Target, a bacterial gamma-glutamylcyclotransferase: MKYFAYGSNMSVARLQERVPGAIPKGLFTLKGHSLKFHKVSNDGSGKCDCQFTGNCKDDVFGALFEIQEEDEAKLDRFEGYVHGYDKKTVTVSNCKDESFKAIMYFATKTDPSLQPYSWYMHHVIYGATEIGVPDDYLEFLRSVKCIDDPNTKREKRELAIYGSDTVDPIENL

Starting binder, a nanobody (VHH): DVQLQESGGGLVQAGGSLRLSCAASGSTLSNFLVGWWRQAPGKEREFVARISRTGKLTLADSVKGRFTISIDSAENTLALQMNRLKPEDTAVYYCFALRGSGYWGQGTQVTVSS

The two are predicted to dock like this:
């Protein structure tokens, strides 16, 4: 089955910590949706949401993965720590006009006043750079206002998967 | 676009070694996340090893200490050195590169006899 990741799980390293068997399929686009950072999270920050707009000029870029049925249960459990997500099936396409149905998580609780933590945006930008989103989309992601997480232990734990603080894909952040 | 071609597969006795090579054309591999996946008959394709765009190496637990992954930038090739091979390592091995799109080689058969 296919899984469309548009947030922190675009990072292969981050996703494989939860779903080691995930097979990356590369960059795909979901039309009629807009990326927001307004999903309510237990840690007091905003997380990514892929909001339906119905506007054909609205695109969300993301990573497509092939996963097993048992991997979906792992994703559901992992996403359970981030309250306010549900699932739907969407159709995503690439620049070669290949289209696939995929599951994606979307926000059920939103607050537009929330801002993402800087470590969360690090995962998003790292993954987006890795799959090669368009330069203007990457510039948009880099322009998103973020806040420092007061829990510095959580920040260190979250970023540890990228090694000794060297993160070339976002070196210009 | 990048085109990937694997070589170096074959038949080997348990405890033996093989070196797989993946030649890339069309783009330099240094700009990609690169790696190896494998698929045994009747099983799903599974992760073996990768090199991130920052040069971080990650190996599957099943191959740690036995396999080594590297890039030769001068030859634009990805290599997988496989030592102390087990019958369980029998599979088709696929080269993979990711940037924009995901690109797969055709695969090379590795057979480890007991």
């Amino acid at each position: 089955m296919k899984y469309f990741a548009y947030g922190s799980n675009m990072s292969v390293a981050r996703l494989q910590e939860r779903v080691p068997g995930a097979i990356p399929k590369g960059l795909f686009t979901l039309k009629g949706h807009s990326l927001k950072f307004h999903k309510v999270s237990n840690d007091g920050s905003g997380k990514c949401d892929c909001q339906f707009t119905g506007n054909c000029k609205d695109d969300v870029f993301g990573a497509l993965f092939e996963i097993q049925e048992e991997d979906e249960a792992k994703l559901d459990r992992f996403e359970g720590y981030v309250h306010g997500y549900d699932k739907k099936t969407v159709t995503v396409s690439n620049c070669k006009d290949e289209s696939f149905k995929a599951i994606m998580y979307f926000a059920t609780k939103t607050d537009p006043s929330l801002q993402p933590y800087s470590w969360y945006m690090h995962h998003v930008i790292y993954g987006a750079t890795e799959i090669g989103v368009p330069d203007d989309y990457l510039e948009f992601l880099r322009s998103v206002k973020c806040i420092d997480d007061p829990n510095t232990k959580r920040e260190k734990r979250e970023l540890a998967i990228y090694g000794s603080d060297t993160v070339d894909p976002i070196e210009n952040l | 676009d990048v085109q990937l071609q694997e070589s170096g597969g074959g038949l080997v006795q348990a405890g033996g070694s093989l070196r797989l090579s993946c030649a890339a054309s069309g783009s330099t591999l240094s700009n990609f996340l690169v790696g190896w996946w494998r698929q045994a008959p009747g099983k799903e394709r599974e992760f073996v090893a990768r090199i991130s765009r920052t040069g971080k190496l990650t190996l599957a637990d099943s191959v740690k200490g036995r396999f080594t992954i590297s890039i030769d930038s001068a030859e634009n090739t990805l290599a997988l050195q496989m030592n102390r091979l087990k019958p369980e390592d029998t599979a088709v091995y696929y080269c993979f590169a990711l940037r924009g799109s995901g690109y797969w080689g055709q695969g090379t058969q590795v057979t480890v006899s007991s």

The target's site combines helical residues (including Val12, Gln16, Tyr126, Thr129, Glu130 and Ile131), a strand from Ile23 to Leu27, and the stretch from Asn94 to Lys96. The binder meets it with all three CDR loops and part of its framework. Numbering is sequential along each chain, not by an antibody scheme.

All structures and effects on binding are computed, not measured. Each mutant is built from and compared with the baseline, the best design so far.

## Mutant 1

Q: Binder Leu98, in CDR3, grazes target Val12, Pro24, Gly26, Glu130 and Ile131. What does L98T do?

A: It is predicted to be harmful. The mutant has no reliable pose. Leucine may fill a partly nonpolar hollow that the shorter, more polar threonine cannot.

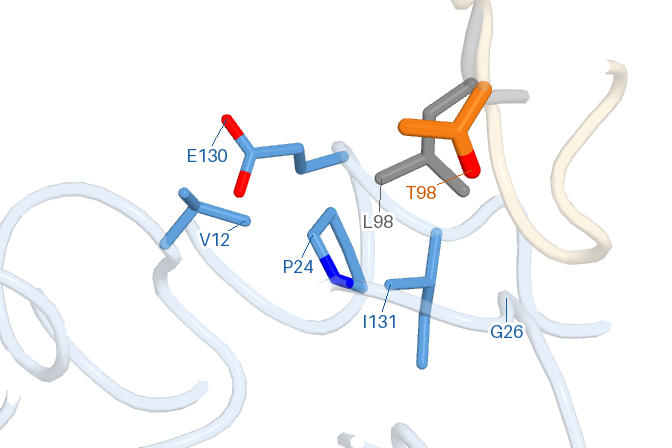
L98T laid onto the baseline pose near target Val12, Pro24, Glu130 and Ile131, with the old side chain gray, the new one orange and target residues blue. In every panel, a dashed line is a polar contact in that particular model; the text goes by what most predictions agree on, which may be fewer bonds.

## Mutant 2

Q: Binder Arg53 (CDR2) lies against target Thr129 and Glu130 and hydrogen-bonds to the Thr129 backbone. In CDR3, Phe96 rests on target Pro24, Leu98 sits as before, and Arg99 brushes target Glu130 and Ile131. How does R53G+F96Q+L98F+R99D fare?

A: It is predicted to bind more weakly, and its placement is uncertain. Lost packing or a new negative charge near target Glu130 could be responsible, but the mutations cannot be separated.

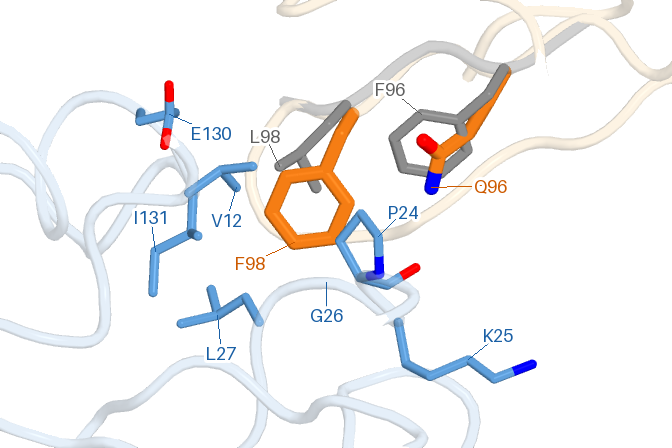
L98F and F96Q laid onto the baseline pose near target Val12, Pro24, Glu130 and Ile131.

## Mutant 3

Q: Binder Thr54 (CDR2) contacts target Val167. In CDR3, near Leu98, Gly100 makes backbone hydrogen bonds with target Leu27 and Ile131, and Gly102 skims target Lys25 and Gly26. What follows from T54R+L98W+G100V+G102Y?

A: The combination is predicted to be deleterious. No dependable pose emerges. Every replacement is bulkier, so crowding is plausible, perhaps where Gly100 approaches the target backbone.

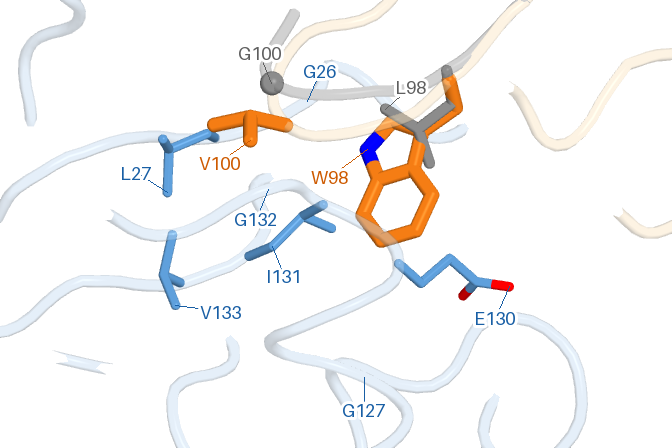
L98W and G100V laid onto the baseline pose near target Leu27, Glu130 and Ile131.

## Mutant 4

Q: Binder Thr54 still rests on target Val167. What does T54N do alone?

A: It is predicted to be neutral and is not kept. Asn54 hydrogen-bonds to the backbone of target Tyr162, apparently an even trade for the lost packing.

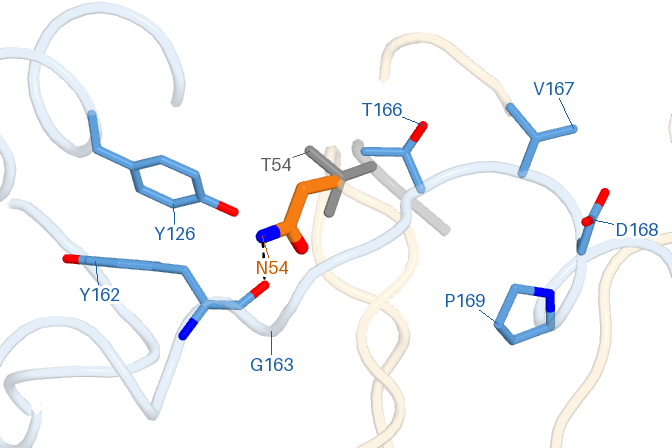
T54N among target Tyr126, Tyr162 and Val167.

## Mutant 5

Q: Binder Arg53 lies on target Thr129 and Glu130, hydrogen-bonded to the Thr129 backbone. What is the effect of R53F?

A: The mutant is predicted to bind far more tightly and becomes the baseline. Phe53 gives up the hydrogen bond but keeps both neighbours and adds target Tyr126. A rigid aromatic ring probably covers this helical surface better than a flexible, charged chain, even beside a glutamate.

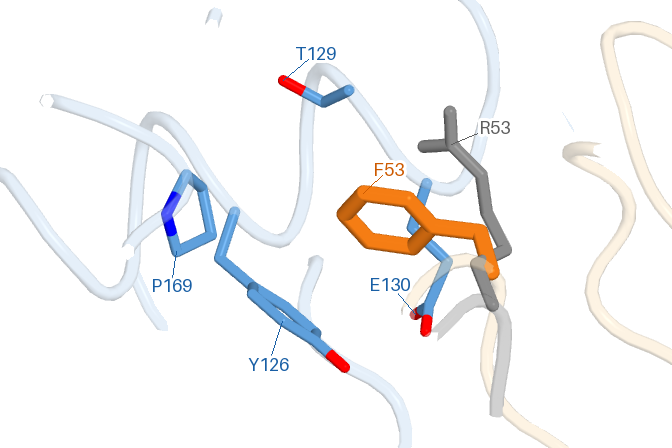
R53F with target Tyr126, Thr129 and Glu130.

## Mutant 6

Q: Binder Ser101, in CDR3, only just reaches target Lys96. How does S101F fare?

A: It is predicted to be beneficial and is carried forward. Phe101 settles against target Asn94, Cys95 and Lys96. The ring likely buries surface beyond serine's reach, which may include the hydrocarbon part of the lysine.

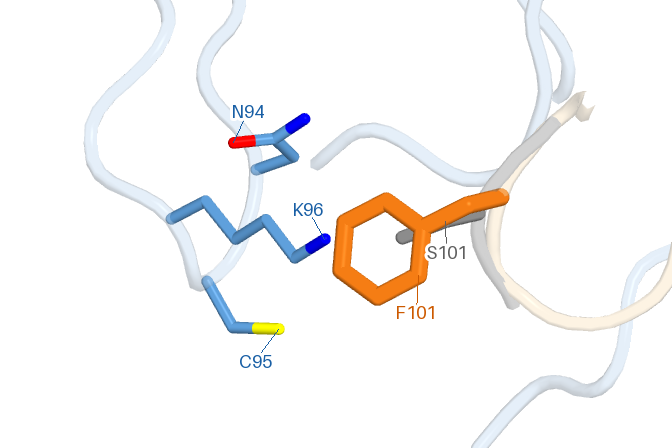
S101F with target Asn94, Cys95 and Lys96.

## Mutant 7

Q: Binder Leu57, in CDR2, has no lasting contact with the target. What does L57K do?

A: The mutation is predicted to be harmless, and the baseline stands. Lys57 also stays clear of the target, which probably explains why its charge matters little.

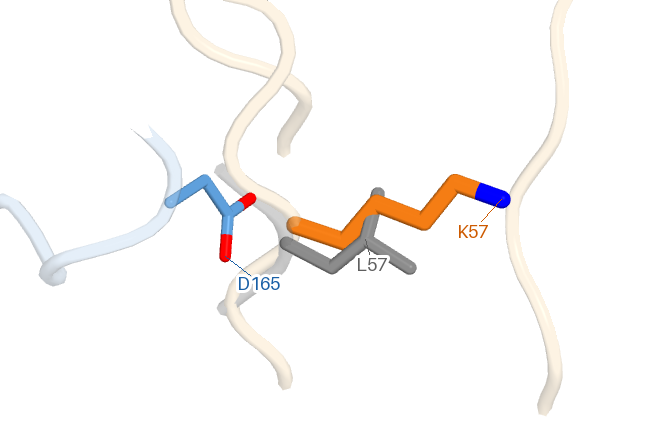
L57K shown with target Asp165.

## Mutant 8

Q: Binder Leu33, in CDR1, sits against target Val12 and Glu130. What happens with L33P?

A: It is predicted to be severely damaging. Pro33 keeps target Glu130 but loses Val12, and the backbone hydrogen bond from binder Gly100 to target Ile131 disappears. Proline's short reach and constrained backbone may unsettle the neighbouring CDR3 as well as removing a hydrophobic contact.

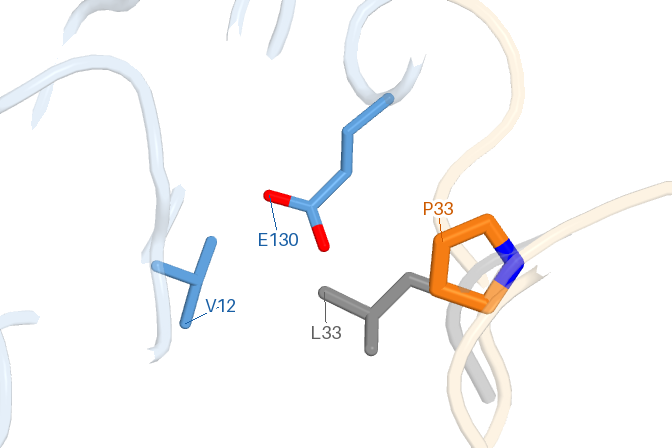
L33P with target Val12 and Glu130.

## Mutant 9

Q: Binder Leu33 contacts target Val12 and Glu130, while Arg50 (CDR2) lies on target Ala13 and hydrogen-bonds to Gln16. Binder Thr54 now grazes target Tyr126, Asp168 and Leu173, and Gly55 has no stable contact. What about L33R+R50S+T54I+G55V?

A: Much weaker binding is predicted. The mutant finds no trustworthy pose. Placing a charge beside target Val12 and removing the partner of Gln16 are both plausible causes, though neither is isolated.

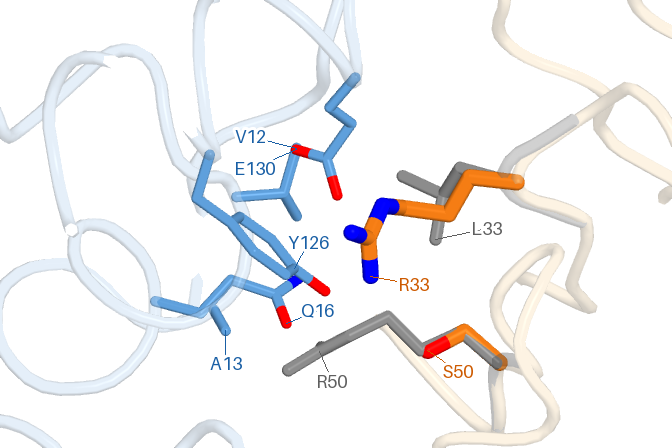
L33R and R50S laid onto the baseline pose near target Val12, Ala13, Gln16 and Glu130.

## Mutant 10

Q: Binder Thr28 and Phe32, in CDR1, make no persistent target contact. Thr54 lightly touches target Tyr126, Asp168 and Leu173, and Gly102 skims target Lys25 and Gly26. How does T28I+F32N+T54N+G102A fare?

A: The set is predicted to be advantageous, and all four mutations enter the baseline. Ala102 rests on target Lys25, and binder Leu98 now presses against target Glu130 and Ile131. Asn54 only brushes target Tyr126, while Ile28 and Asn32 remain out of contact. CDR3 may be better seated, but no single mutation can be credited.

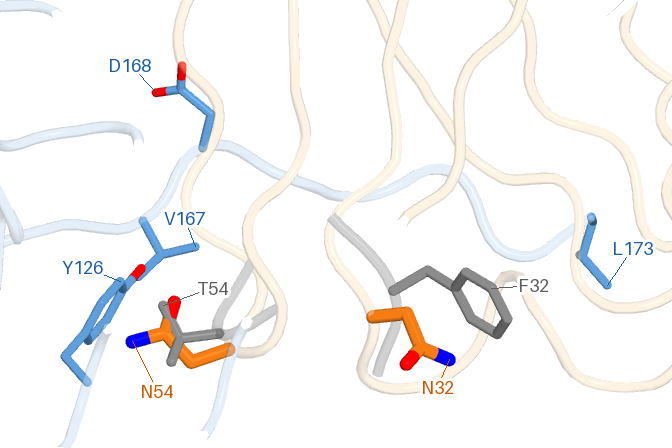
T54N and F32N shown with target Tyr126, Val167, Asp168 and Leu173.

## Mutant 11

Q: Binder Ser52, in CDR2, makes glancing contact with target Tyr126. What does S52G do?

A: It is predicted to be tolerated, without gain, and is not adopted. Gly52 still grazes target Tyr126, and binder Asn54 now packs against that tyrosine and hydrogen-bonds to it. The contacts do not explain why this brings no benefit.

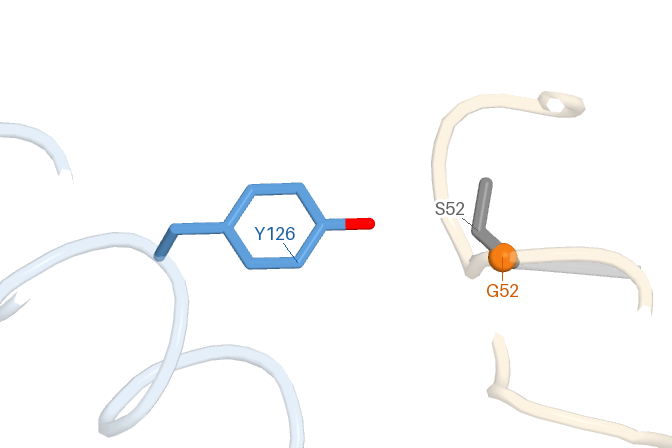
S52G beside target Tyr126.

## Mutant 12

Q: Binder Ala102 rests on target Lys25. What is the effect of A102V?

A: Predicted binding is about the same, so alanine stays. Val102 reaches target Pro24 as well as Lys25. There seems to be room along this strand for a slightly larger side chain, but little reward.

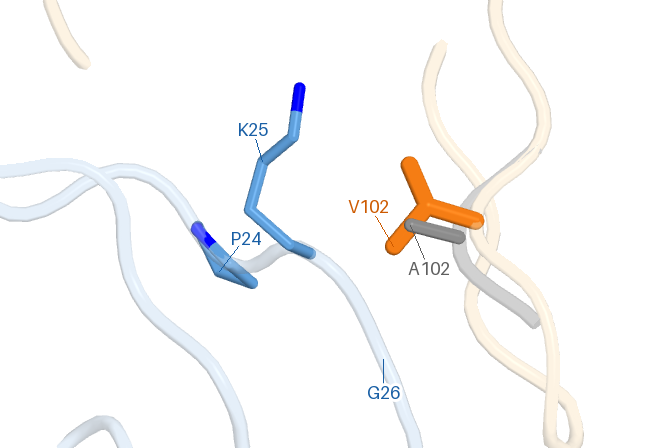
A102V with target Pro24, Lys25 and Gly26.

## Mutant 13

Q: Binder Ile51, in CDR2, has no regular contact with the target. How does I51T fare?

A: The swap is predicted to be neutral and is left out. Thr51 makes no lasting contact either, so this side chain probably contributes little to the interface.

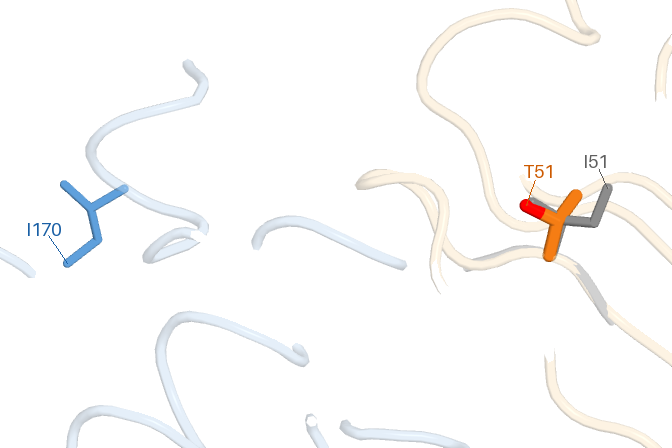
I51T shown with target Ile170.

## Mutant 14

Q: Binder Arg50 engages target Ala13 and Gln16, and Leu57 is out of contact. Binder Leu98 lies on target Glu130 and Ile131, and Phe101 covers target Asn94, Cys95 and Lys96. What follows from R50L+L57Y+L98N+F101D?

A: The mutant is predicted to be strongly deleterious. The pose shifts, and binder Gly100 loses its backbone hydrogen bond to target Ile131. Leu50 meets target Val12 instead of Ala13 and Gln16, Tyr57 has no stable contact, and Asn98 only skims the surface. Asp101 forms a salt bridge with target Lys96 but abandons Asn94 and Cys95. The charge pair apparently cannot offset the combined losses.

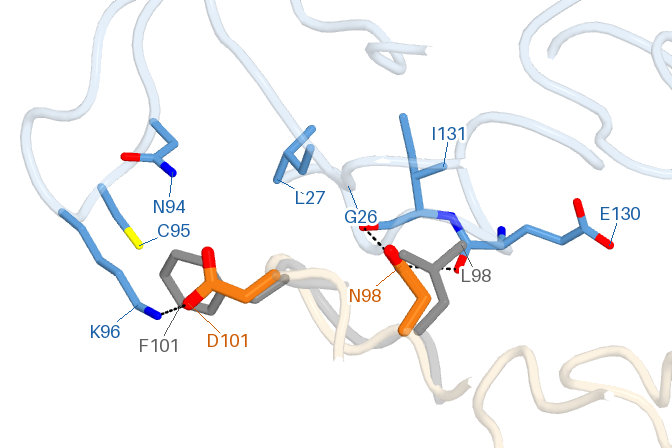
F101D and L98N with target Asn94, Cys95, Lys96, Glu130 and Ile131.

## Mutant 15

Q: Binder Gly55, in CDR2, now just reaches target Val167. What does G55I do?

A: It is predicted to be harmful. Ile55 only brushes target Asp165, Thr166 and Val167. The loop may need glycine's backbone freedom, though the contacts do not settle this.

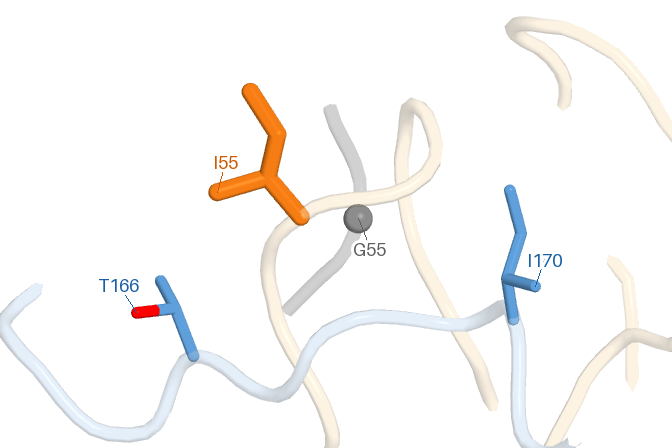
G55I with target Thr166 and Ile170.

## What this target wants

The best design is mutant 10, carrying T28I+F32N+R53F+T54N+S101F+G102A. It is predicted to bind far more tightly than the starting nanobody, with a confidently modelled interface.

Final sequence: DVQLQESGGGLVQAGGSLRLSCAASGSILSNNLVGWWRQAPGKEREFVARISFNGKLTLADSVKGRFTISIDSAENTLALQMNRLKPEDTAVYYCFALRGFAYWGQGTQVTVSS

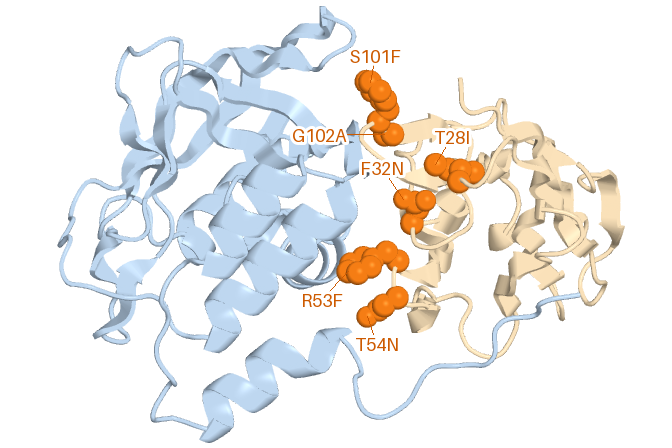
The whole final complex, with the target pale blue, the binder pale orange and side chains that differ from the start as orange spheres.

The predictions favor aromatic packing at two binder positions: Phe53 against target Tyr126, Thr129 and Glu130, and Phe101 against target Asn94, Cys95 and Lys96. They also favor keeping leucine at binder position 33, on target Val12 and Glu130, and at 98, on target Glu130 and Ile131.

Binder Arg50, hydrogen-bonded to target Gln16, and Gly100, paired with the backbone of target Leu27 and Ile131, look worth keeping, although neither is mutated alone. Alanine or valine suits binder position 102 beside target Lys25. Binder Trp37, Phe96 and Trp104 cover target Ile23 and Pro24, with further contacts from binder Glu44, Phe47 and Lys56. Binder positions 51, 52, 54 and 57 each tolerate the substitution tested alone.

The predictions argue against proline at binder position 33, threonine at 98 and isoleucine at 55. More tentatively, they discourage crowding CDR3 or trading its hydrophobic packing for polar contacts.